Designing a minibinder against archaeal UspA

The binder covers a surface of the archaeal universal stress protein UspA made up of an exposed strand near the end of the chain and the helices and loops around it. This surface offers both hydrophobic side chains and backbone groups available for hydrogen bonding.

Target sequence: MYQDILFPTDGSEGTDQLAAHVGSLAEQYDATVHVVSVLDTRNRFEGPNMGLGESVWSETERERAETVVEEATAQLPADIAVDRYVESGVPHKVILEHADRADVDLIVMGTHGRTGIDHYLLGSVAEKVVRHATAPVLTVRIG

Starting binder, 68 residues: MKRVRLRLKSGRVVEADFLAELEDGVPIARSKNASRRALIEGPNGVTVSIPTADDPDEIVVDWEIFDA

Predicted structure:
């Protein structure tokens, strides 16, 4: 029996489309959804905020990420089992490590594909996840 | 146990364990020792990447779900 779906989310446009796919599959297969928001440590190289203490910066970003996770969860059907996570790191690495750690059966991600050649030109995070994941990946083009 | 037989653009056929089926019939599947990927392009911008043992990564042109 198919049991675990990994749903990485950053709260960007198209989260509702992804949540619809995730929710439909989770209901159909009685699966647990792992909603994960990643605090992207690569963004710490931008601008004057690099001088903030890591604990203060991380707490602020964690609160935003928790809101993202709660909002994505709210778009899933109420009768689905949901586990919620906020993790920090390089997004594709965090997603891949979580998928392996939880032995998930499916990863669902959004992409911004290019017209005409898009099976290889996913967004940077999604491309790396597809390339390296041991679980199947469902990608949905946003737009 | 259900499995999926995937026919690749090269003409090669690979098999994987069936996990799920999207509403349009596109399968989700994987192999235990996958080192490569088969790609199914579905309608409306949906793509399923299926881990397989075959080499190299290829587009799936046909599939069959069956009981093994």
């Amino acid at each position: 029996m198919y049991q675990d779906i990994l749903f990485p989310t950053d709260g960007s446009e198209g989260t509702d489309q992804l949540a619809a796919h995730v929710g439909s599959l989770a209901e159909q297969y009685d699966a647990t959804v792992h909603v994960v928001s990643v605090l992207d440590t690569r963004n710490r190289f931008e601008g004057p905020n690099m001088g903030l203490g890591e604990s203060v910066w991380s707490e602020t970003e964690r609160e935003r990420a928790e809101t993202v996770v709660e909002e994505a969860t709210a778009q899933l059907p109420a009768d689905i089992a949901v586990d919620r996570y906020v993790e920090s790191g390089v997004p594709h690495k965090v997603i891949l490590e979580h998928a392996d750690r939880a032995d998930v059966d499916l990863i669902v991600m959004g992409t911004h594909g290019r017209t005409g050649i898009d099976h290889y030109l996913l967004g940077s995070v999604a491309e790396k996840v597809v390339r390296h994941a041991t679980a199947p990946v469902l990608t949905v083009r946003i737009g | 146990m259900k499995r999926v037989r995937l026919r690749l653009k090269s003409g090669r056929v690979v098999e994987a364990d069936f996990l799920a089926e999207l509403e349009d019939g596109v399968p989700i599947a994987r192999s235990k020792n996958a080192s490569r990927r088969a790609l199914i392009e579905g309608p409306n911008g949906v793509t399923v990447s299926i881990p397989t043992a075959d080499d190299p990564d290829e587009i799936v042109v046909d599939w069959e779900i069956f009981d093994a």

All structures and binding outcomes here are computed, and none has been tested by experiment. Each trial edits the template, the best binder so far. Target residues are always marked as such; the rest belong to the binder.

What happens when Leu22 goes to Phe and Gly45 to Arg?

Result: The design ranks lower, and no reliable complex emerges. In the template, Leu22 rests against target Leu25 and Leu138, while Gly45 pairs its backbone with target Arg141. Larger side chains may crowd either site.

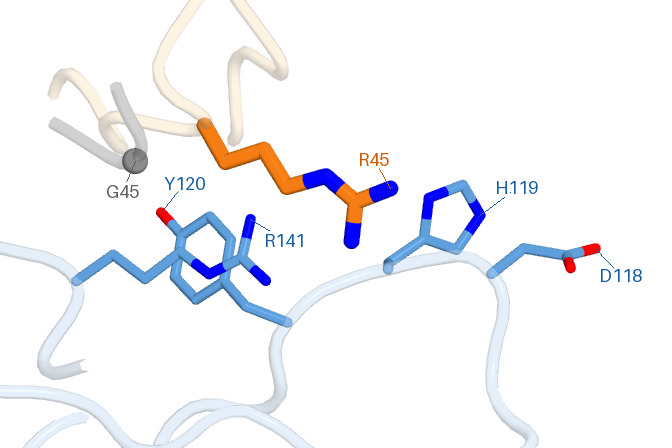
Gly45 to Arg near target Tyr120 and Arg141, with the old residue in gray, the new in orange and the target in blue. These views use one predicted model apiece and draw its polar contacts as dashes; the text follows the consensus of the predictions, so the two can differ.

How do Glu21 to Phe, Arg30 to His and Arg37 to Trp fare?

Result: They come out behind in the prediction, with the binder's placement uncertain. Arg30 normally forms a salt bridge with target Asp103, both arginines hydrogen-bond to target backbone, and the backbone of Glu21 bonds to target Tyr29. The rings probably cannot reproduce arginine's long polar reach.

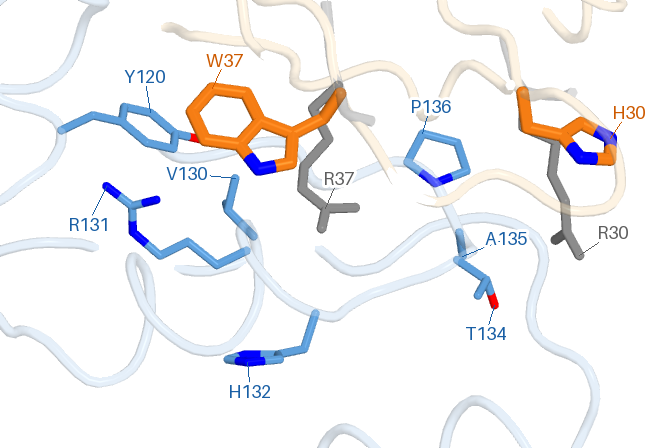
Arg37 to Trp and Arg30 to His beside target Val130, His132 and Pro136.

What about Leu22 to Gln with Glu23 to Leu?

Result: This is a poorer predicted binder, with no dependable docking. Glu23 only grazes target Ser24, so the likelier cost is putting a polar amide against target Leu25 and Leu138.

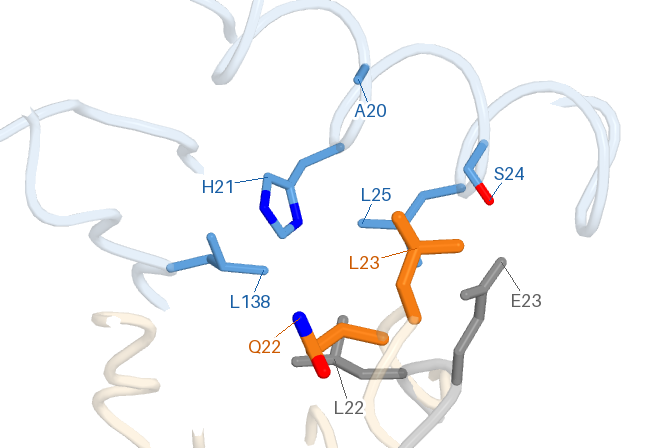
Leu22 to Gln and Glu23 to Leu near target Ser24, Leu25 and Leu138.

What follows from Leu39 to Ile and Val48 to Lys?

Result: Computed binding goes down sharply, and the new contacts cannot be assigned. Leu39 lightly touches target Val130, as Val48 does target Val137 and Leu138. A charge may be unwelcome beside that hydrophobic strand, though either edit could be responsible.

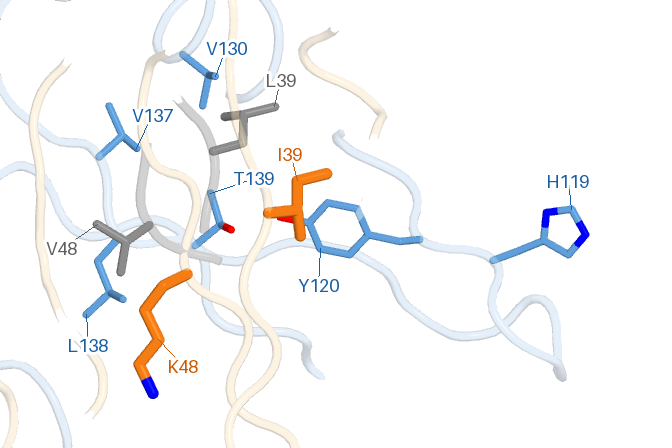
Val48 to Lys and Leu39 to Ile near target Val130, Val137 and Leu138.

What do Asp57 to Glu and Ile59 to Val do?

Result: Predicted affinity is about the same, and the template stays. Neither original residue has a steady target contact, and the longer Glu57 merely brushes target Val130.

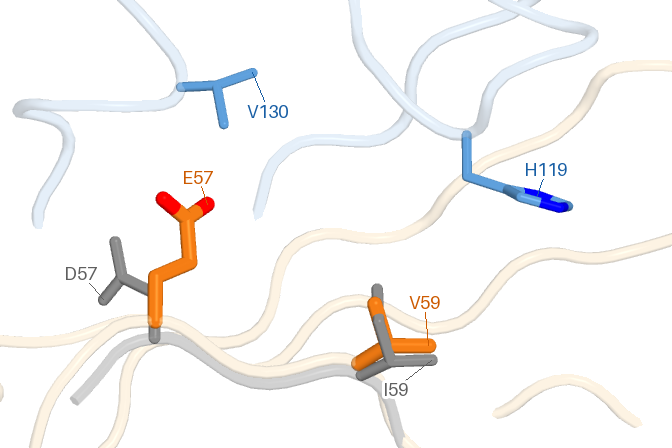
Asp57 to Glu and Ile59 to Val with target His119 and Val130.

How does the binder respond to Leu39 to Tyr and Glu58 to Asp?

Result: It ranks far higher, and both edits enter the template. Where leucine hardly reaches target Val130, tyrosine lies against both that residue and target Ile117. Elsewhere, Thr47 gains a hydrogen bond to target Thr115, and Ile28 meets target Leu25. Position 58 has no steady contact before or after, so the gain probably comes from the larger ring spanning the target's helix and loop.

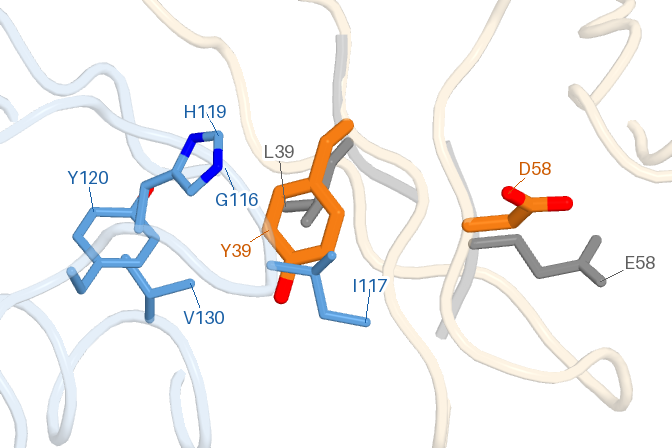
Leu39 to Tyr and Glu58 to Asp with target Gly116, Ile117 and Val130.

What comes of Arg7 to Thr and Leu19 to Ile?

Result: The ranking is essentially unchanged, and neither edit is kept. Position 7 stays off the interface. Ile19 preserves leucine's packing against target Tyr2 and Pro136, although the backbone hydrogen bond to that tyrosine disappears, as does the contact between Ile28 and target Leu25.

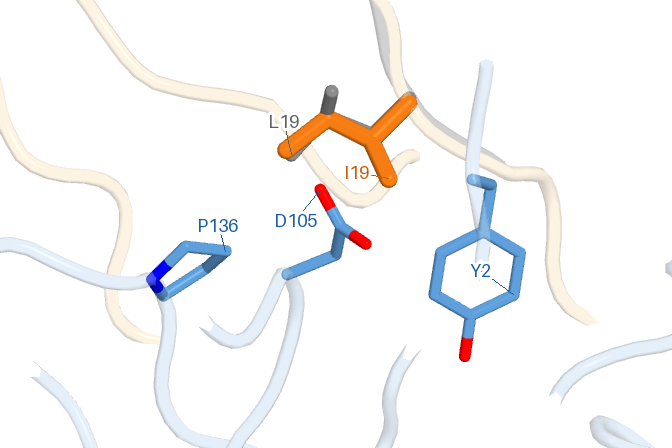
Leu19 to Ile beside target Tyr2, Asp105 and Pro136.

What is the effect of Tyr39 to Gly with Asp57 to Asn?

Result: Predicted affinity is much lower, and the binder has no trustworthy position. Glycine removes the ring lying against target Ile117 and Val130, plausibly the main loss. Asp57 also contacts target Ile117 in this template, so its edit may contribute.

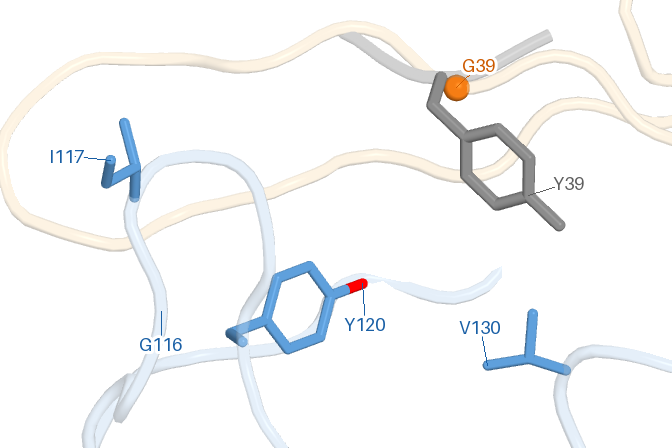
Tyr39 to Gly beside target Ile117 and Val130.

And Ala29 to Val with Tyr39 to Leu?

Result: The pair comes out far behind in the prediction, without a reliable binding arrangement. Ala29 only skims target Pro136, and valine adds bulk there. Leucine made little contact at position 39 earlier, suggesting that hydrophobicity without tyrosine's reach is insufficient.

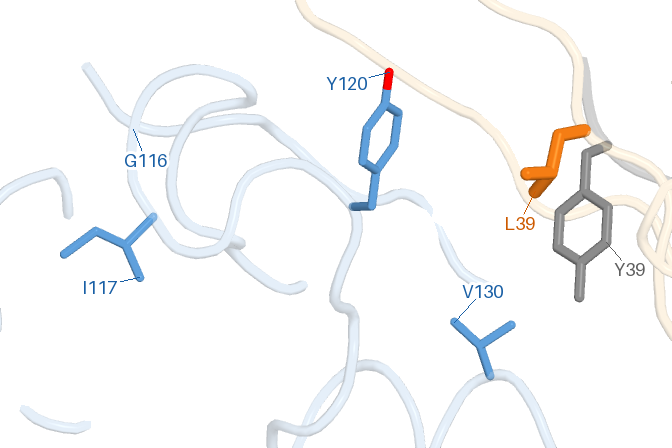
Tyr39 to Leu near target Gly116, Ile117 and Val130.

Where do Tyr39 to Arg and Val46 to Ile leave the design?

Result: It ranks far lower. Arg39 holds no steady contact, Thr47 loses its bond to target Thr115, and Leu19 stops packing against target Tyr2. Ile46 keeps target Leu138 while trading target Val140 for target His21. Arginine is long, but its charge and flexibility probably suit the hydrophobic patch poorly.

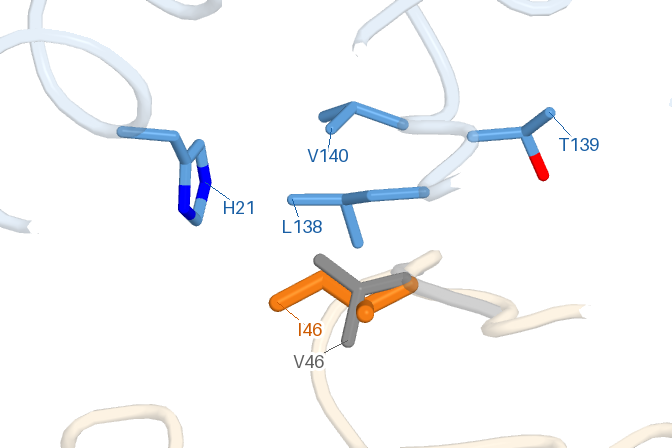
Val46 to Ile among target His21, Leu138 and Val140.

What happens with Phe18 to Trp, Leu19 to Ile and Lys32 to Glu?

Result: This is a better predicted binder, and all three edits carry forward. Positions 18 and 19 lose their backbone bonds to target Tyr2, but Trp18 settles against target Tyr29, Ile19 retains leucine's packing, and Tyr39 adds target Gly116. Position 32 makes no lasting contact. The broad tryptophan ring is a plausible source of the gain, though it is not tested alone.

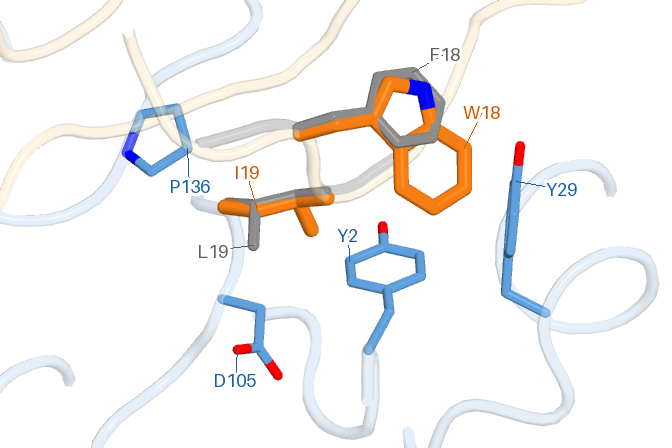
Leu19 to Ile and Phe18 to Trp near target Tyr2, Tyr29 and Pro136.

How do Val46 to Met and Ala53 to Lys compare with the template?

Result: Computed binding goes up, and this design becomes the template. Val46 has only glancing contacts in the preceding design, whereas Met46 nestles against target His21, Leu138 and Val140. Position 53 stays clear of the target, so the likely explanation is that methionine's longer, flexible chain fills this patch better.

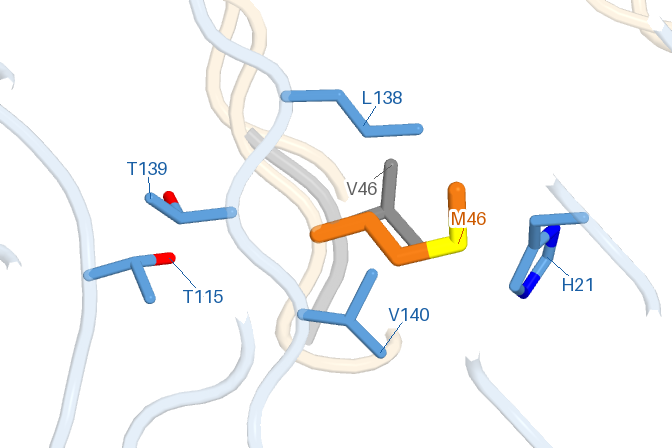
Val46 to Met among target His21, Leu138 and Val140.

What about Glu23 to Gln, Ile28 to Leu and Arg30 to Pro?

Result: Predicted affinity is far lower, and the binder shifts. All three positions disengage, giving up Glu23's hydrogen bond to target Ser24, Ile28's packing against target Leu106 and Pro136, and Arg30's salt bridge and bonds to target backbone. Met1 and Asp17 pick up contacts while Ile19, Ala20 and Glu21 lose some. Proline cannot replace arginine's polar interactions and may also distort the strand.

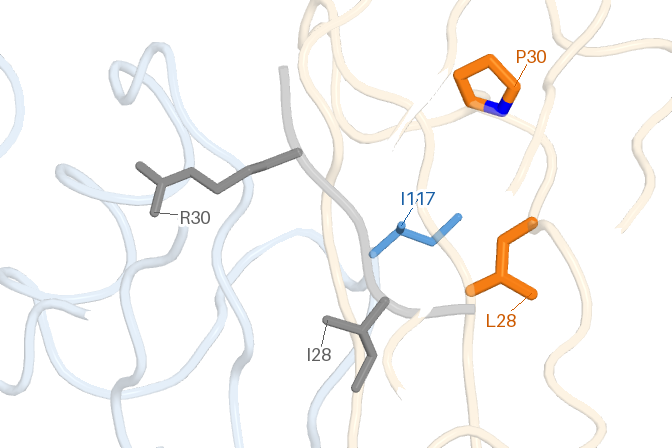
Arg30 to Pro and Ile28 to Leu with target Ile117, the earlier binder overlaid on the new pose.

What do Trp18 to Ser, Glu23 to Ser and Ile28 to Val do?

Result: The design comes out far behind in the prediction. The serines, presumably too short, lose the contacts of Trp18 with target Tyr29 and of Glu23 with target Ser24. Val28 still meets target Leu106 and Pro136, though its fit may be looser.

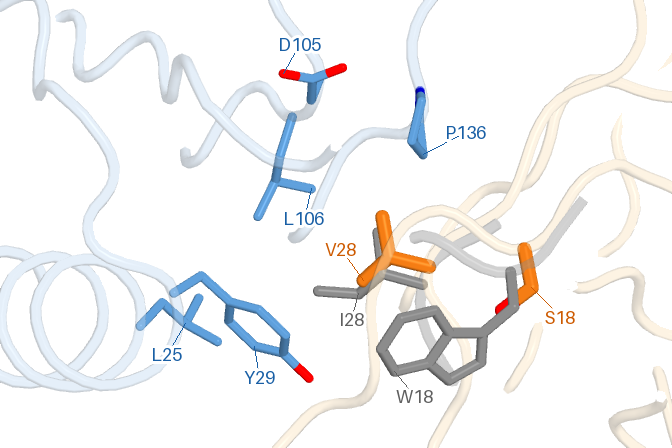
Ile28 to Val and Trp18 to Ser near target Tyr29, Leu106 and Pro136.

What follows from Glu21 to Asp, Arg37 to Glu and Asp57 to Asn?

Result: Computed binding goes down steeply, leaving the complex uncertain. In the template, Arg37 bonds to the backbone of target Val130 and Ala133, and glutamate cannot donate hydrogen bonds to those carbonyls. This seems the likeliest cause, since Glu21 interacts through its backbone and Asp57 now makes only faint contact.

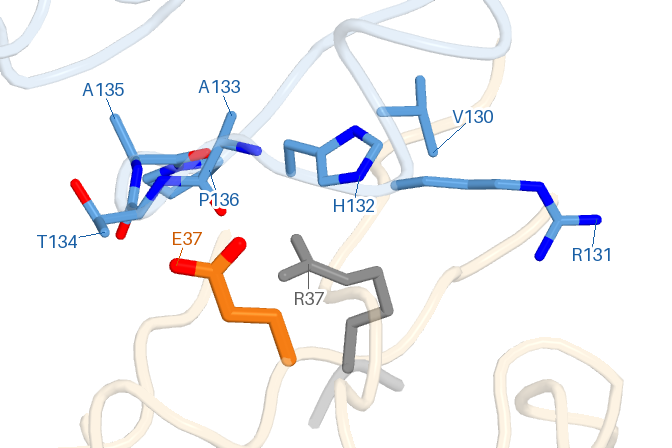
Arg37 to Glu beside target Val130, Arg131 and Ala133.

How do Glu21 to Pro, Leu22 to Phe and Ser49 to Glu fare?

Result: They give a much poorer predicted binder that cannot be placed with confidence. Proline may disturb the backbone bond to target Tyr29, and phenylalanine may crowd leucine's site. Ser49 pairs backbone to backbone with target Val137, where a larger, charged side chain could fit badly.

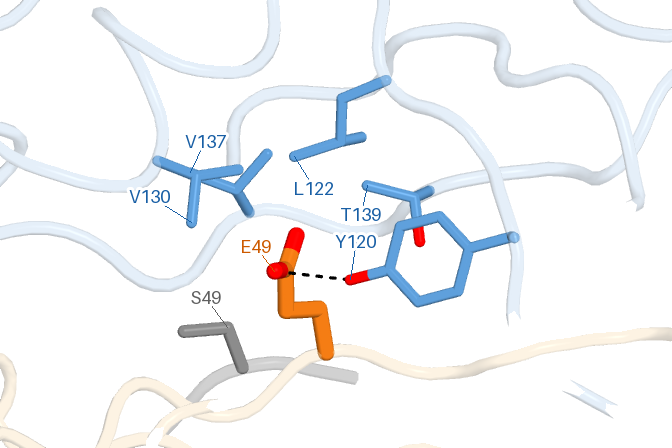
Ser49 to Glu near target Val130, Val137 and Thr139.

What is the effect of Ile28 to Val with Glu41 to Thr?

Result: The variant ranks much lower. Val28 keeps target Pro136 but loses target Leu106. Glu41 lies against target Gly116 and hydrogen-bonds to the backbone of target Ile117, which Thr41 only grazes. Both shortenings may matter, despite added contacts from Arg37 and Thr47.

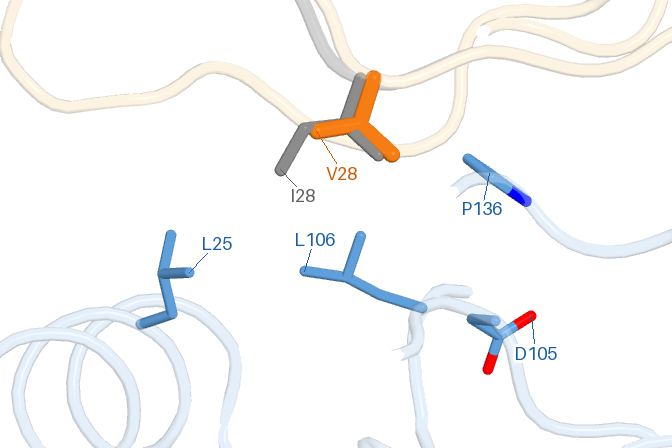
Ile28 to Val near target Leu25, Leu106 and Pro136.

What comes of Arg37 to Gln and Glu41 to Gln?

Result: Predicted affinity is much lower. Gln37 keeps arginine's bonds to target Val130 and Ala133, so the contacts reveal no loss there, although the charge is gone. Gln41 loses the bond to target Ile117, and Thr47 loses its bond to target Thr115 while gaining a backbone bond to target Thr139. This suggests that the target loop prefers a carboxylate at binder position 41.

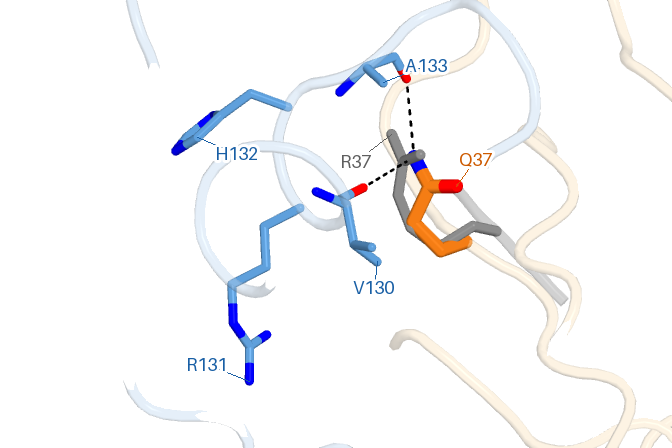
Arg37 to Gln beside target Val130, His132 and Ala133.

The best design overall carries Phe18 to Trp, Leu19 to Ile, Lys32 to Glu, Leu39 to Tyr, Val46 to Met, Ala53 to Lys and Glu58 to Asp. It ranks far higher than the start, and its interface is modelled with confidence.

Final sequence: MKRVRLRLKSGRVVEADWIAELEDGVPIARSENASRRAYIEGPNGMTVSIPTKDDPDDIVVDWEIFDA

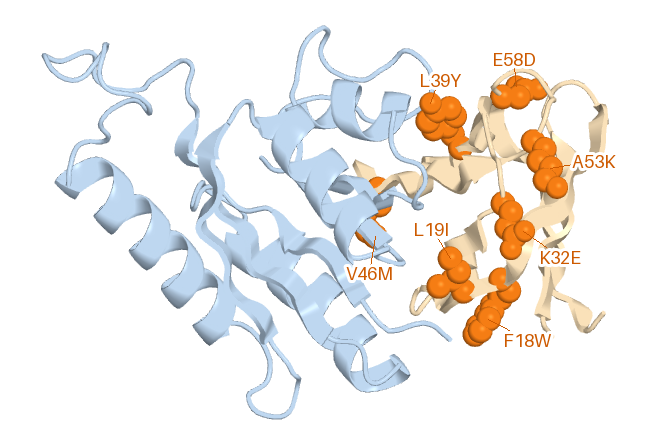
The final complex, with the target pale blue, the binder pale orange and side chains that differ from the start as orange spheres.

The predictions favor a binder that pairs a strand with the target's, through Gly45, Thr47 and Ser49, and flanks it with fitted hydrophobic side chains. These are an aromatic ring at 39 for target Ile117 and Val130, a long nonpolar chain at 46 for target His21, Leu138 and Val140, and a broad ring at 18 for target Tyr29. Leucine at 22, isoleucine at 28 and either one at 19 round out the packing.

They also favor charged side chains that reach target backbone: Arg30, which additionally pairs with target Asp103, along with Arg37 and Glu41. Since edits always come in groups, each preference is an inference. On that evidence, avoid replacing those charged residues, shrinking 18, 28 or 39, putting polar or aromatic residues at 22, adding charge at 39 or along the paired strand, and placing proline in the contacting strands.